The target is a histidine kinase from Actinomycetota.

Target sequence: MHQIARQAQQTSAVTLHHEIDTLTSSMTEMSQRISALVEGGKDLTGDVYVELVAVERTVGTLVRRLERLGSRLA

Starting minibinder sequence: PPSPKERKQDRIRKDEMKEHQVQIAIAHKILGTTIYLIGMIEDVLKNDPGLSPGIRKLLEKVLAFLKELKEMVKDAIAALKKIYSLLAAM

Predicted complex (target, then binder):
Amino acid sequence: MHQIARQAQQTSAVTLHHEIDTLTSSMTEMSQRISALVEGGKDLTGDVYVELVAVERTVGTLVRRLERLGSRLA
Amino acid sequence: PPSPKERKQDRIRKDEMKEHQVQIAIAHKILGTTIYLIGMIEDVLKNDPGLSPGIRKLLEKVLAFLKELKEMVKDAIAALKKIYSLLAAM
């Protein structure tokens, strides 16, 4: 009973770490691509540029919080 | 009754679940803003015949990226909800 539950719990912990790492990597890539688009999008004026910058900032916030979660679970 | 160590671990878990709800909220904000911006760009591309070719190409590049981001954020929300369920079950 305990050995089977421990193995199932270890598998779940590995799955959790994998999900967090995958999500962090994916969002980091998106954050880098957004930043490149913001840099290249300075000629976009008005609401489009403002909203693109808002997306960049919010994705960056999510990435930092995911990195913190990954560290705390490690 | 739970031990002092068990009470501390329960508080840590509850704090993690509360912080995780903030992460889900942030992801929903990204999704909403991304959908809004996609709509705005699609309207500009369809309805503004005065766009320079350079600005049109840039908008199309941004639009393609935002559609990718939308799908990634939907997957992120699903993953965050799965993580929340795992934390709640512990």
């Amino acid at each position: 009973m305990h050995q089977i539950a421990r193995q199932a719990q270890q598998t779940s912990a590995v799955t959790l770490h994998h999900e967090i790492d995958t999500l962090t990597s994916s969002m980091t890539e998106m954050s880098q691509r957004i930043s490149a688009l913001v840099e290249g999008g300075k000629d976009l004026t008005g609401d489009v540029y403002v909203e693109l910058v808002a997306v960049e900032r919010t994705v960056g916030t999510l990435v930092r919080r995911l990195e913190r979660l990954g560290s705390r679970l490690a | 009754p739970p031990s002092p160590k068990e009470r501390k671990q329960d508080r840590i878990r509850k704090d993690e679940m509360k912080e995780h709800q903030v992460q889900i909220a942030i992801a929903h904000k990204i999704l909403g803003t991304t959908i809004y911006l996609i709509g705005m760009i699609e309207d500009v591309l369809k309805n503004d015949p005065g766009l320079s070719p350079g600005i049109r190409k840039l908008l199309e590049k941004v639009l393609a990226f935002l559609k990718e981001l939308k799908e990634m954020v939907k997957d992120a929300i699903a993953a965050l909800k799965k993580i929340y369920s795992l934390l709640a079950a512990m």

All structures and binding outcomes here are computed predictions, not measurements.

Binder V62, on the second helix, only grazes target L37, L44 and L52. What is the predicted binding outcome of V62I?

Result: No meaningful shift. Isoleucine settles against target L37 and L52, but binder I55 loses target D43, perhaps cancelling the gain. The starting sequence remains the working design.

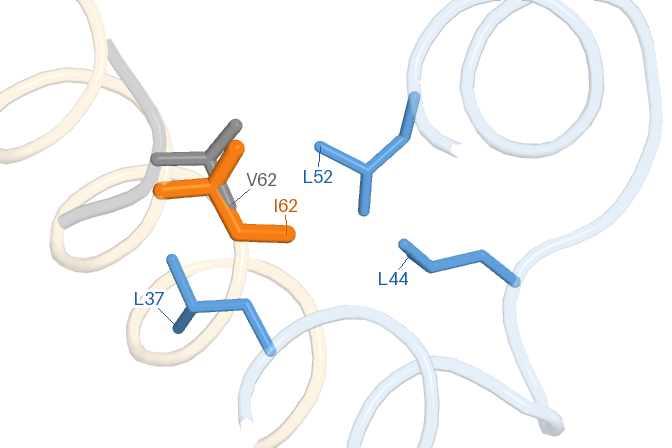
V62I beside target L37, L44 and L52, with the old side chain gray, the new one orange and target residues blue. Only one of the repeated predictions is pictured each time, with dashes for its possible hydrogen bonds; the text follows the consensus of the predictions, so the two can differ.

On the binder's first helix, I30 rests against target T58, V59 and L62, and T33 against target V55. Do I30F and T33I together strengthen the binder's hold?

Result: No, predicted binding gets weaker. F30 trades target V59 for T61, I33 makes only glancing contact, and binder E19, V22 and Q23 lose interactions with target R65. The ring may displace the helix, though either substitution could be responsible.

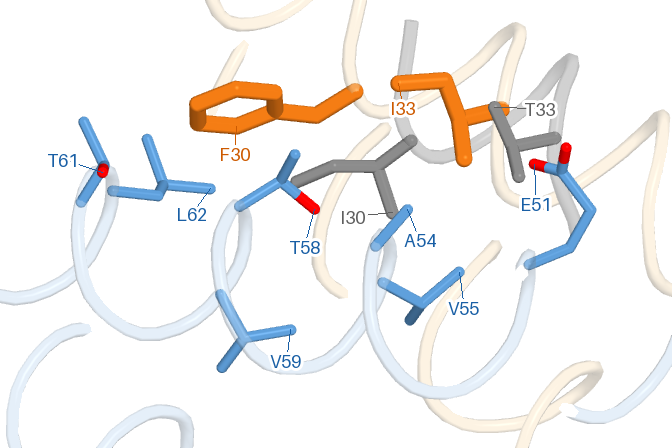
I30F and T33I near target V55, T58, V59, T61 and L62.

Binder V22 touches target R65, and binder K61 lies against target L37. What are V22Y and K61Y likely to do to binding?

Result: They are predicted to diminish it. Each tyrosine keeps its predecessor's partner, so the contacts do not explain the decline.

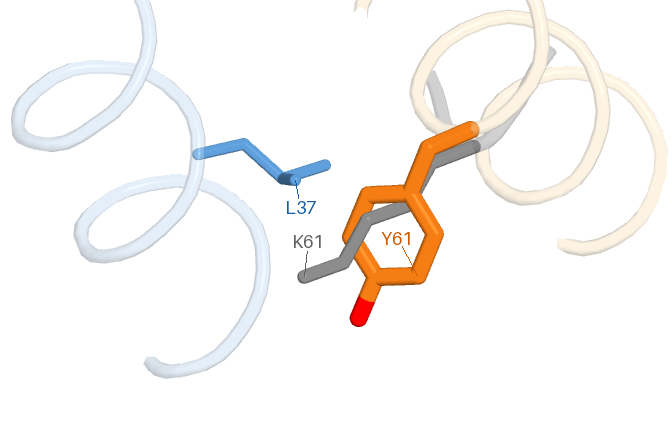
K61Y beside target L37.

Binder E16, on the first helix, just brushes target R72. Does E16A give the target a stronger partner than the working design?

Result: Yes, a stronger predicted partner, and E16A is carried forward. Alanine only skims target L69 and L73, but binder Q23 gains target L66 and binder L87 gains target L16, while binder M72 loses target S26. A small, helix-favoring residue may suit these leucines better than a charged one.

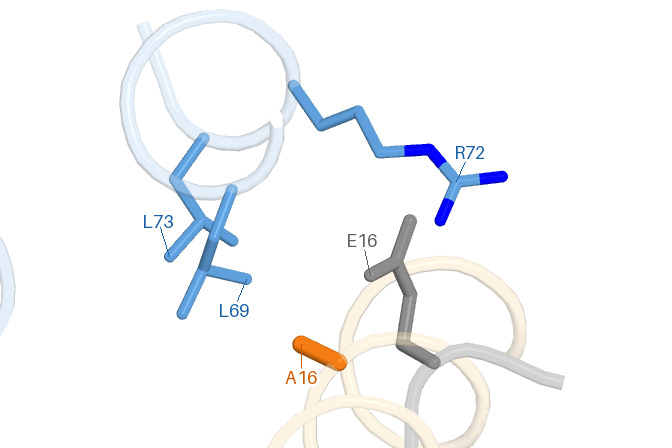
E16A near target L69, R72 and L73.

Binder I26 leans on target L62, while binder E68 forms a salt bridge with target R33. What is the expected outcome of I26Q with E68Q?

Result: Greatly diminished binding is expected. Q26 scarcely reaches target T58, T61 and L62, and Q68 holds target R33 by a hydrogen bond instead. Losing the hydrophobic contact, the charge pairing or both could account for the drop.

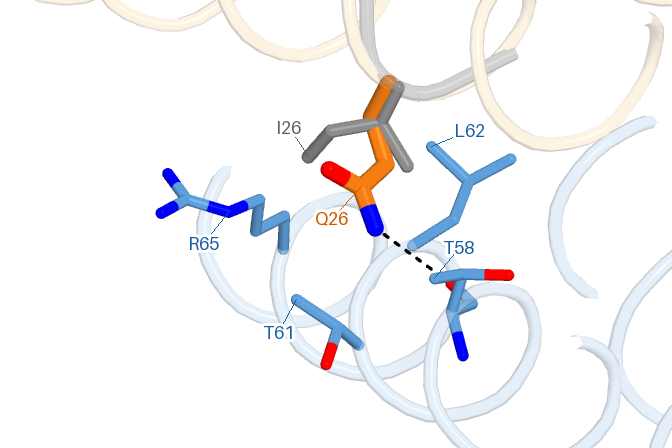
I26Q near target T58, T61, L62 and R65.

Binder E19 makes a salt bridge from the first helix to target R65. Does E19D damage the interface?

Result: No, modelled binding benefits, and E19D joins the working design. Aspartate keeps the bridge and adds a backbone hydrogen bond with target R65, so the shorter acid may fit this spacing better. Elsewhere, binder A76 and L87 gain target M27 and L73 respectively, although binder Q23 loses target L66 and its bond to the target R65 backbone.

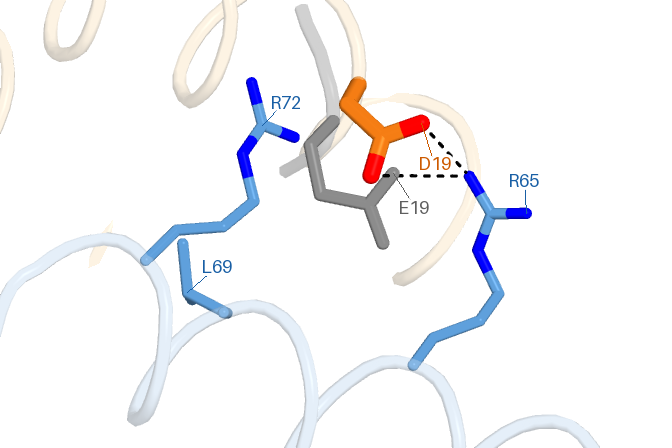
E19D near target R65, L69 and R72.

Binder L37 nestles among target V48, E51 and L52, while binder K61 meets the target's own L37. What is the binding outcome of L37I with K61G?

Result: A large predicted reduction, with no reliable placement of the binder. Isoleucine branches close to the backbone and may fit poorly, while glycine removes a side chain and tends to destabilize helices. Their effects cannot be separated here.

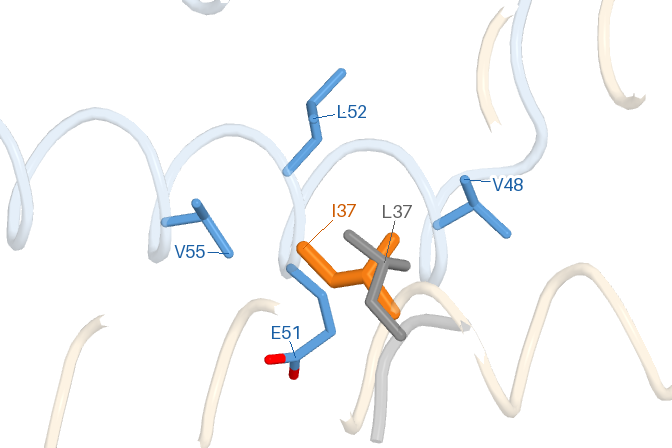
L37I laid onto the earlier design's pose, near target V48, E51, L52 and V55.

Binder I41 contacts target V48, and M90, at the binder's tail, contacts target L16. Do I41L and M90Q tighten the binder's grip?

Result: No, computed binding gets far weaker. L41 finds no lasting partner, Q90 hydrogen bonds to target T45, and binder I55 and A76 lose target D43 and M27. Target T45 is far from L16, suggesting that the binder sits quite differently, though neither substitution can be singled out.

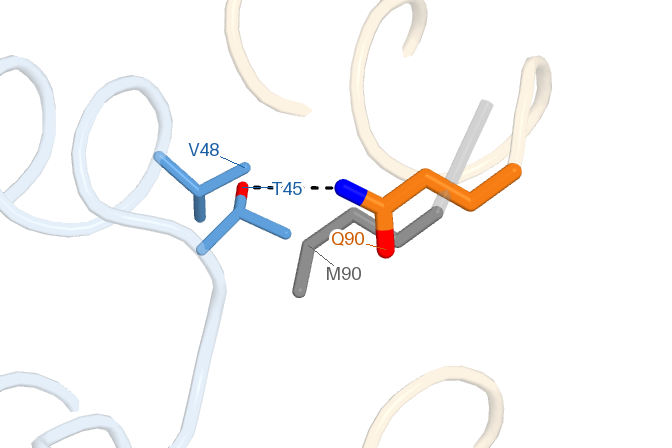
M90Q near target T45 and V48, with the old binder laid onto the new pose.

Binder I26 and I30 share target L62, and I30 also covers target T58 and V59. What are I26Y and I30T likely to do?

Result: They are predicted to diminish binding sharply. Y26 spreads over target T58, T61, L62 and R65. T30 bonds to the backbone of target T58 but gives up L62, and binder D19 loses its bridge to target R65. The added contacts apparently cannot make up for that packing and charge pairing.

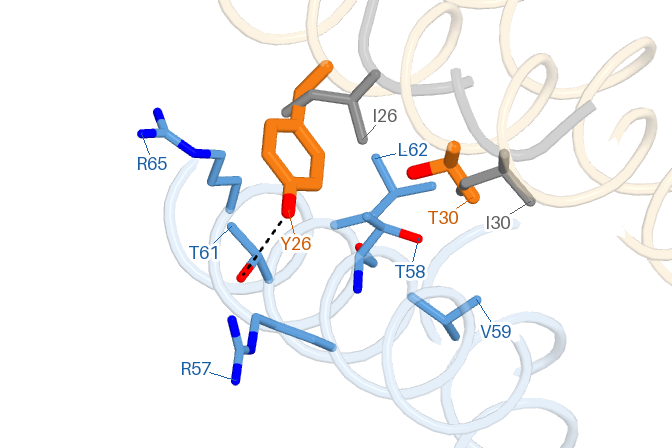
I26Y and I30T near target T58, V59, T61, L62 and R65.

Late in the second helix, binder I83 sits against target L16, E19 and I20. Does I83F offer the target a stronger partner?

Result: No, a far weaker one in the prediction. Phenylalanine touches the same residues, but binder K82 loses its salt bridge to target E19 and binder A76 loses target M27. Although binder M72 regains target S26, the ring probably crowds this end of the interface.

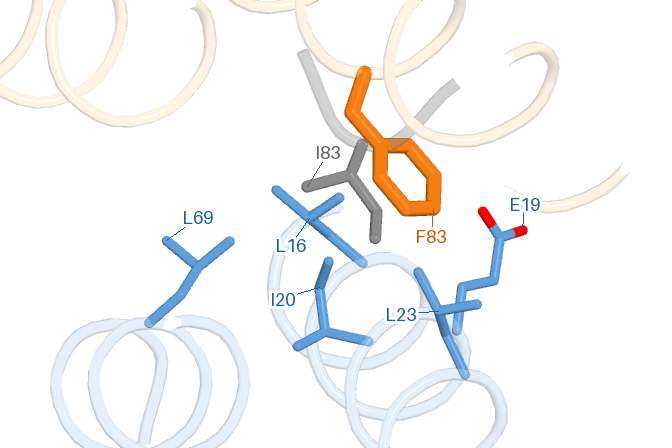
I83F near target L16, E19, I20 and L23.

Return to binder I30, which spans target T58, V59 and L62. What should we expect from I30A alone?

Result: Greatly diminished predicted binding. Alanine retains only target T58. Binder I26 and T33 pick up nearby contacts, while binder A76 and L87 lose target M27 and L16. This mutant isolates position 30 and suggests that isoleucine fills a hydrophobic space that a methyl group cannot.

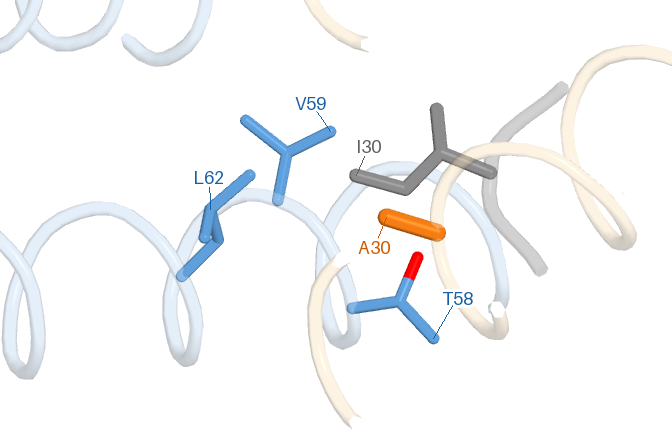
I30A beside target T58, V59 and L62.

Binder L37 still lies among target V48, E51 and L52. Does L37Y harm the interface?

Result: Yes, predicted binding suffers badly, and no dependable arrangement of the complex emerges. There are no new contacts to interpret, but a rigid ring with a polar tip plausibly cannot fit where leucine does.

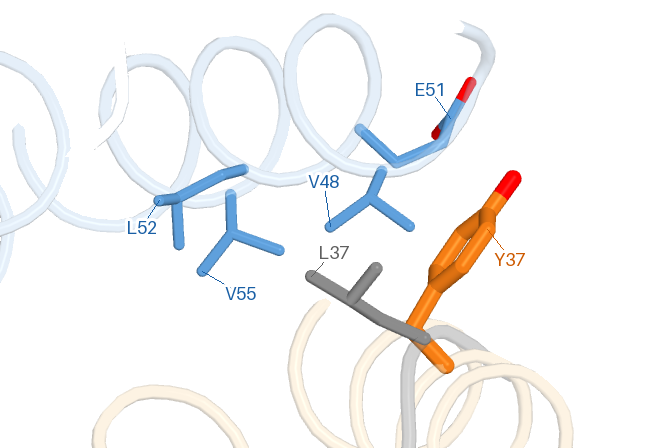
L37Y near target V48, E51, L52 and V55.

Binder D19 holds target R65 through a salt bridge and a backbone hydrogen bond, and binder Q23 lies along target L62 and R65. What is the outcome of D19M with Q23L?

Result: A large reduction in predicted binding, with the binder's position left uncertain. Removing an acid and an amide may deprive the target arginine of polar partners, though each substitution's share is unknown.

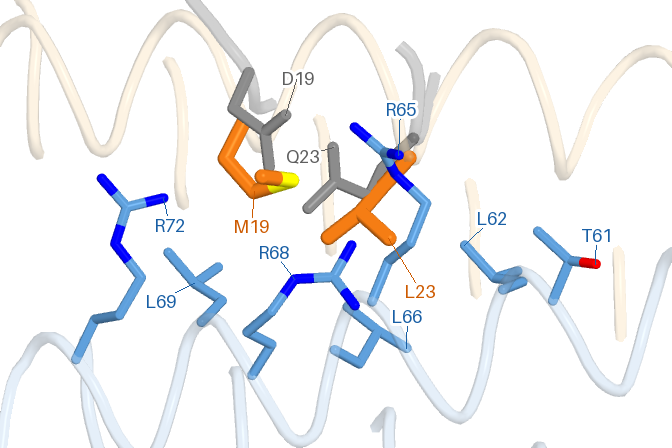
D19M and Q23L laid onto the earlier design's pose, near target L62, R65, L66 and L69.

Binder I30 covers target T58, V59 and L62, and binder L86 meets target S12, T15 and L16. Do I30Y and L86K strengthen the hold?

Result: No, modelled binding gets far weaker, and the complex has no trustworthy geometry. Tyrosine may be too bulky for its site, and lysine may bring an unwelcome charge beside target L16. Either could contribute.

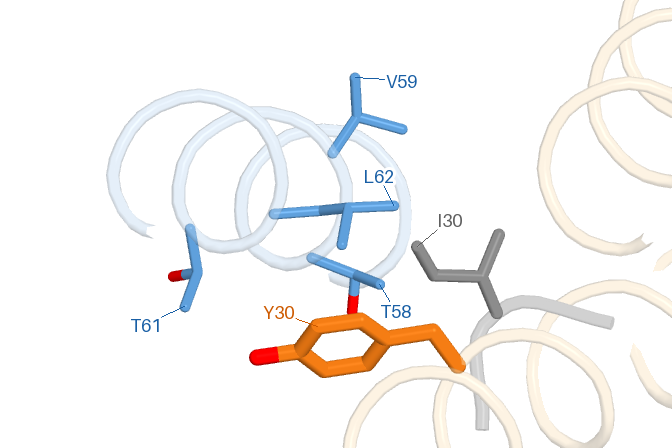
I30Y near target T58, V59, T61 and L62.

Binder D15 lightly touches target R72, and binder T33 rests on target V55. What are D15Y and T33Q likely to do to binding?

Result: They are predicted to enhance it, and both are carried forward. Q33 keeps target V55 and adds a hydrogen bond to target T58, while binder M40 gains target E51. Y15 still only grazes target R72. Glutamine's longer reach is a plausible explanation, but no mutant tests it alone.

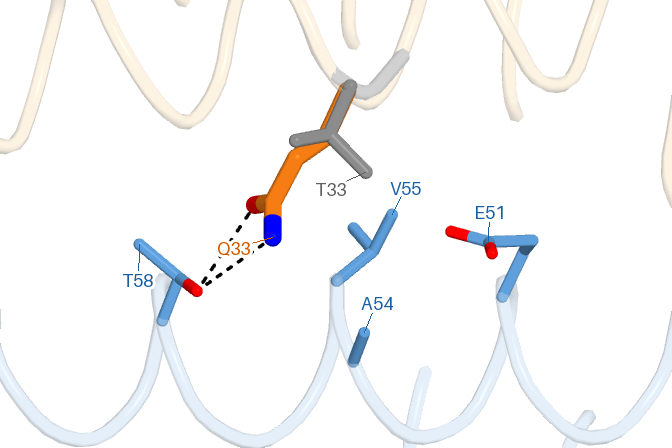
T33Q near target E51, A54, V55 and T58.

Binder H20 hardly reaches target L69, and binder M72 lies against target M30. Do H20V and M72K make a stronger partner than the working design?

Result: Yes, a stronger predicted partner, and both are kept. V20 seats against target L69, while K72 retains target M30, presumably through its hydrocarbon stem. Binder A16 now packs against target L73. Binder Q23 regains target L66 and shifts its hydrogen bond with target R65 to the backbone. Closer hydrophobic packing may explain the gain, but the credit belongs to the pair.

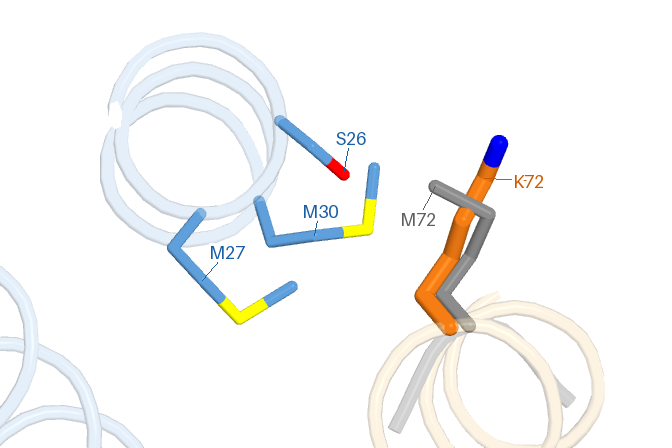
M72K near target S26, M27 and M30.

Binder K82 lies alongside target E19 and forms a salt bridge with it. What is the expected outcome of K82H?

Result: Binding is expected to stay about the same, so K82 remains. Histidine still touches target E19 and hydrogen bonds to it, which may compensate for the lost bridge.

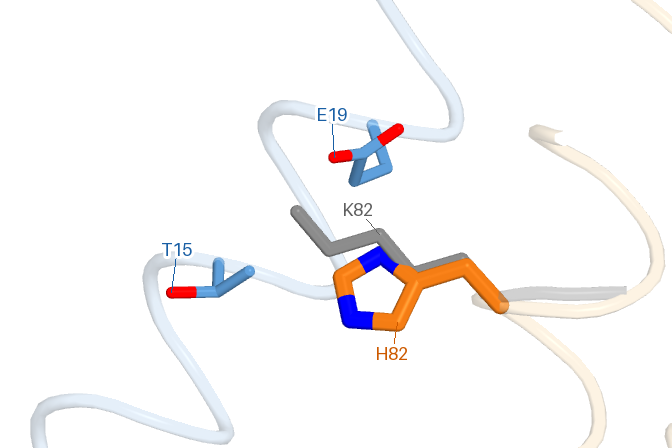
K82H beside target T15 and E19.

The best design of the series carries D15Y, E16A, E19D, H20V, T33Q and M72K. It has a confidently modelled interface and is predicted to bind far better than the start.

Final sequence: PPSPKERKQDRIRKYAMKDVQVQIAIAHKILGQTIYLIGMIEDVLKNDPGLSPGIRKLLEKVLAFLKELKEKVKDAIAALKKIYSLLAAM

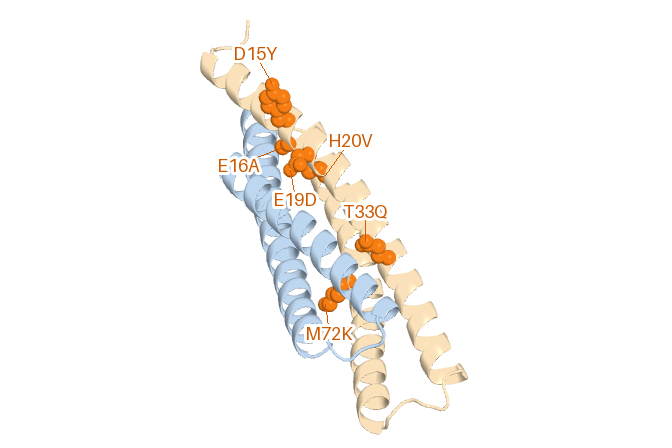
The whole final complex, with the target pale blue, the binder pale orange and side chains that differ from the start as orange spheres.

So what does this target want from a binder? The predictions favor closely fitted aliphatic side chains on the first helix: I26 and I30 against target L62 and its neighbors, and L37 and I41 around target V48. On the second helix, they favor isoleucine at 83 against target L16 and I20. Binder F65 also spans target M30, R33, I34 and L37, though no mutant tests it.

Around this core, the favored polar residues are binder D19 and Q23 at target R65, binder Q33 at target T58, binder E68 at target R33, and lysine or histidine at binder position 82 for target E19. Small nonpolar residues at binder positions 16 and 20 suit target L73 and L69. Support for positions 20, 23, 26, 33, 41 and 68 comes only from paired substitutions.

The predictions disfavor shrinking binder I30 to alanine and placing tyrosine at 37 or phenylalanine at 83. With less certainty, they also argue against rings at 26 or 30 and against stripping target R65 of its polar partners.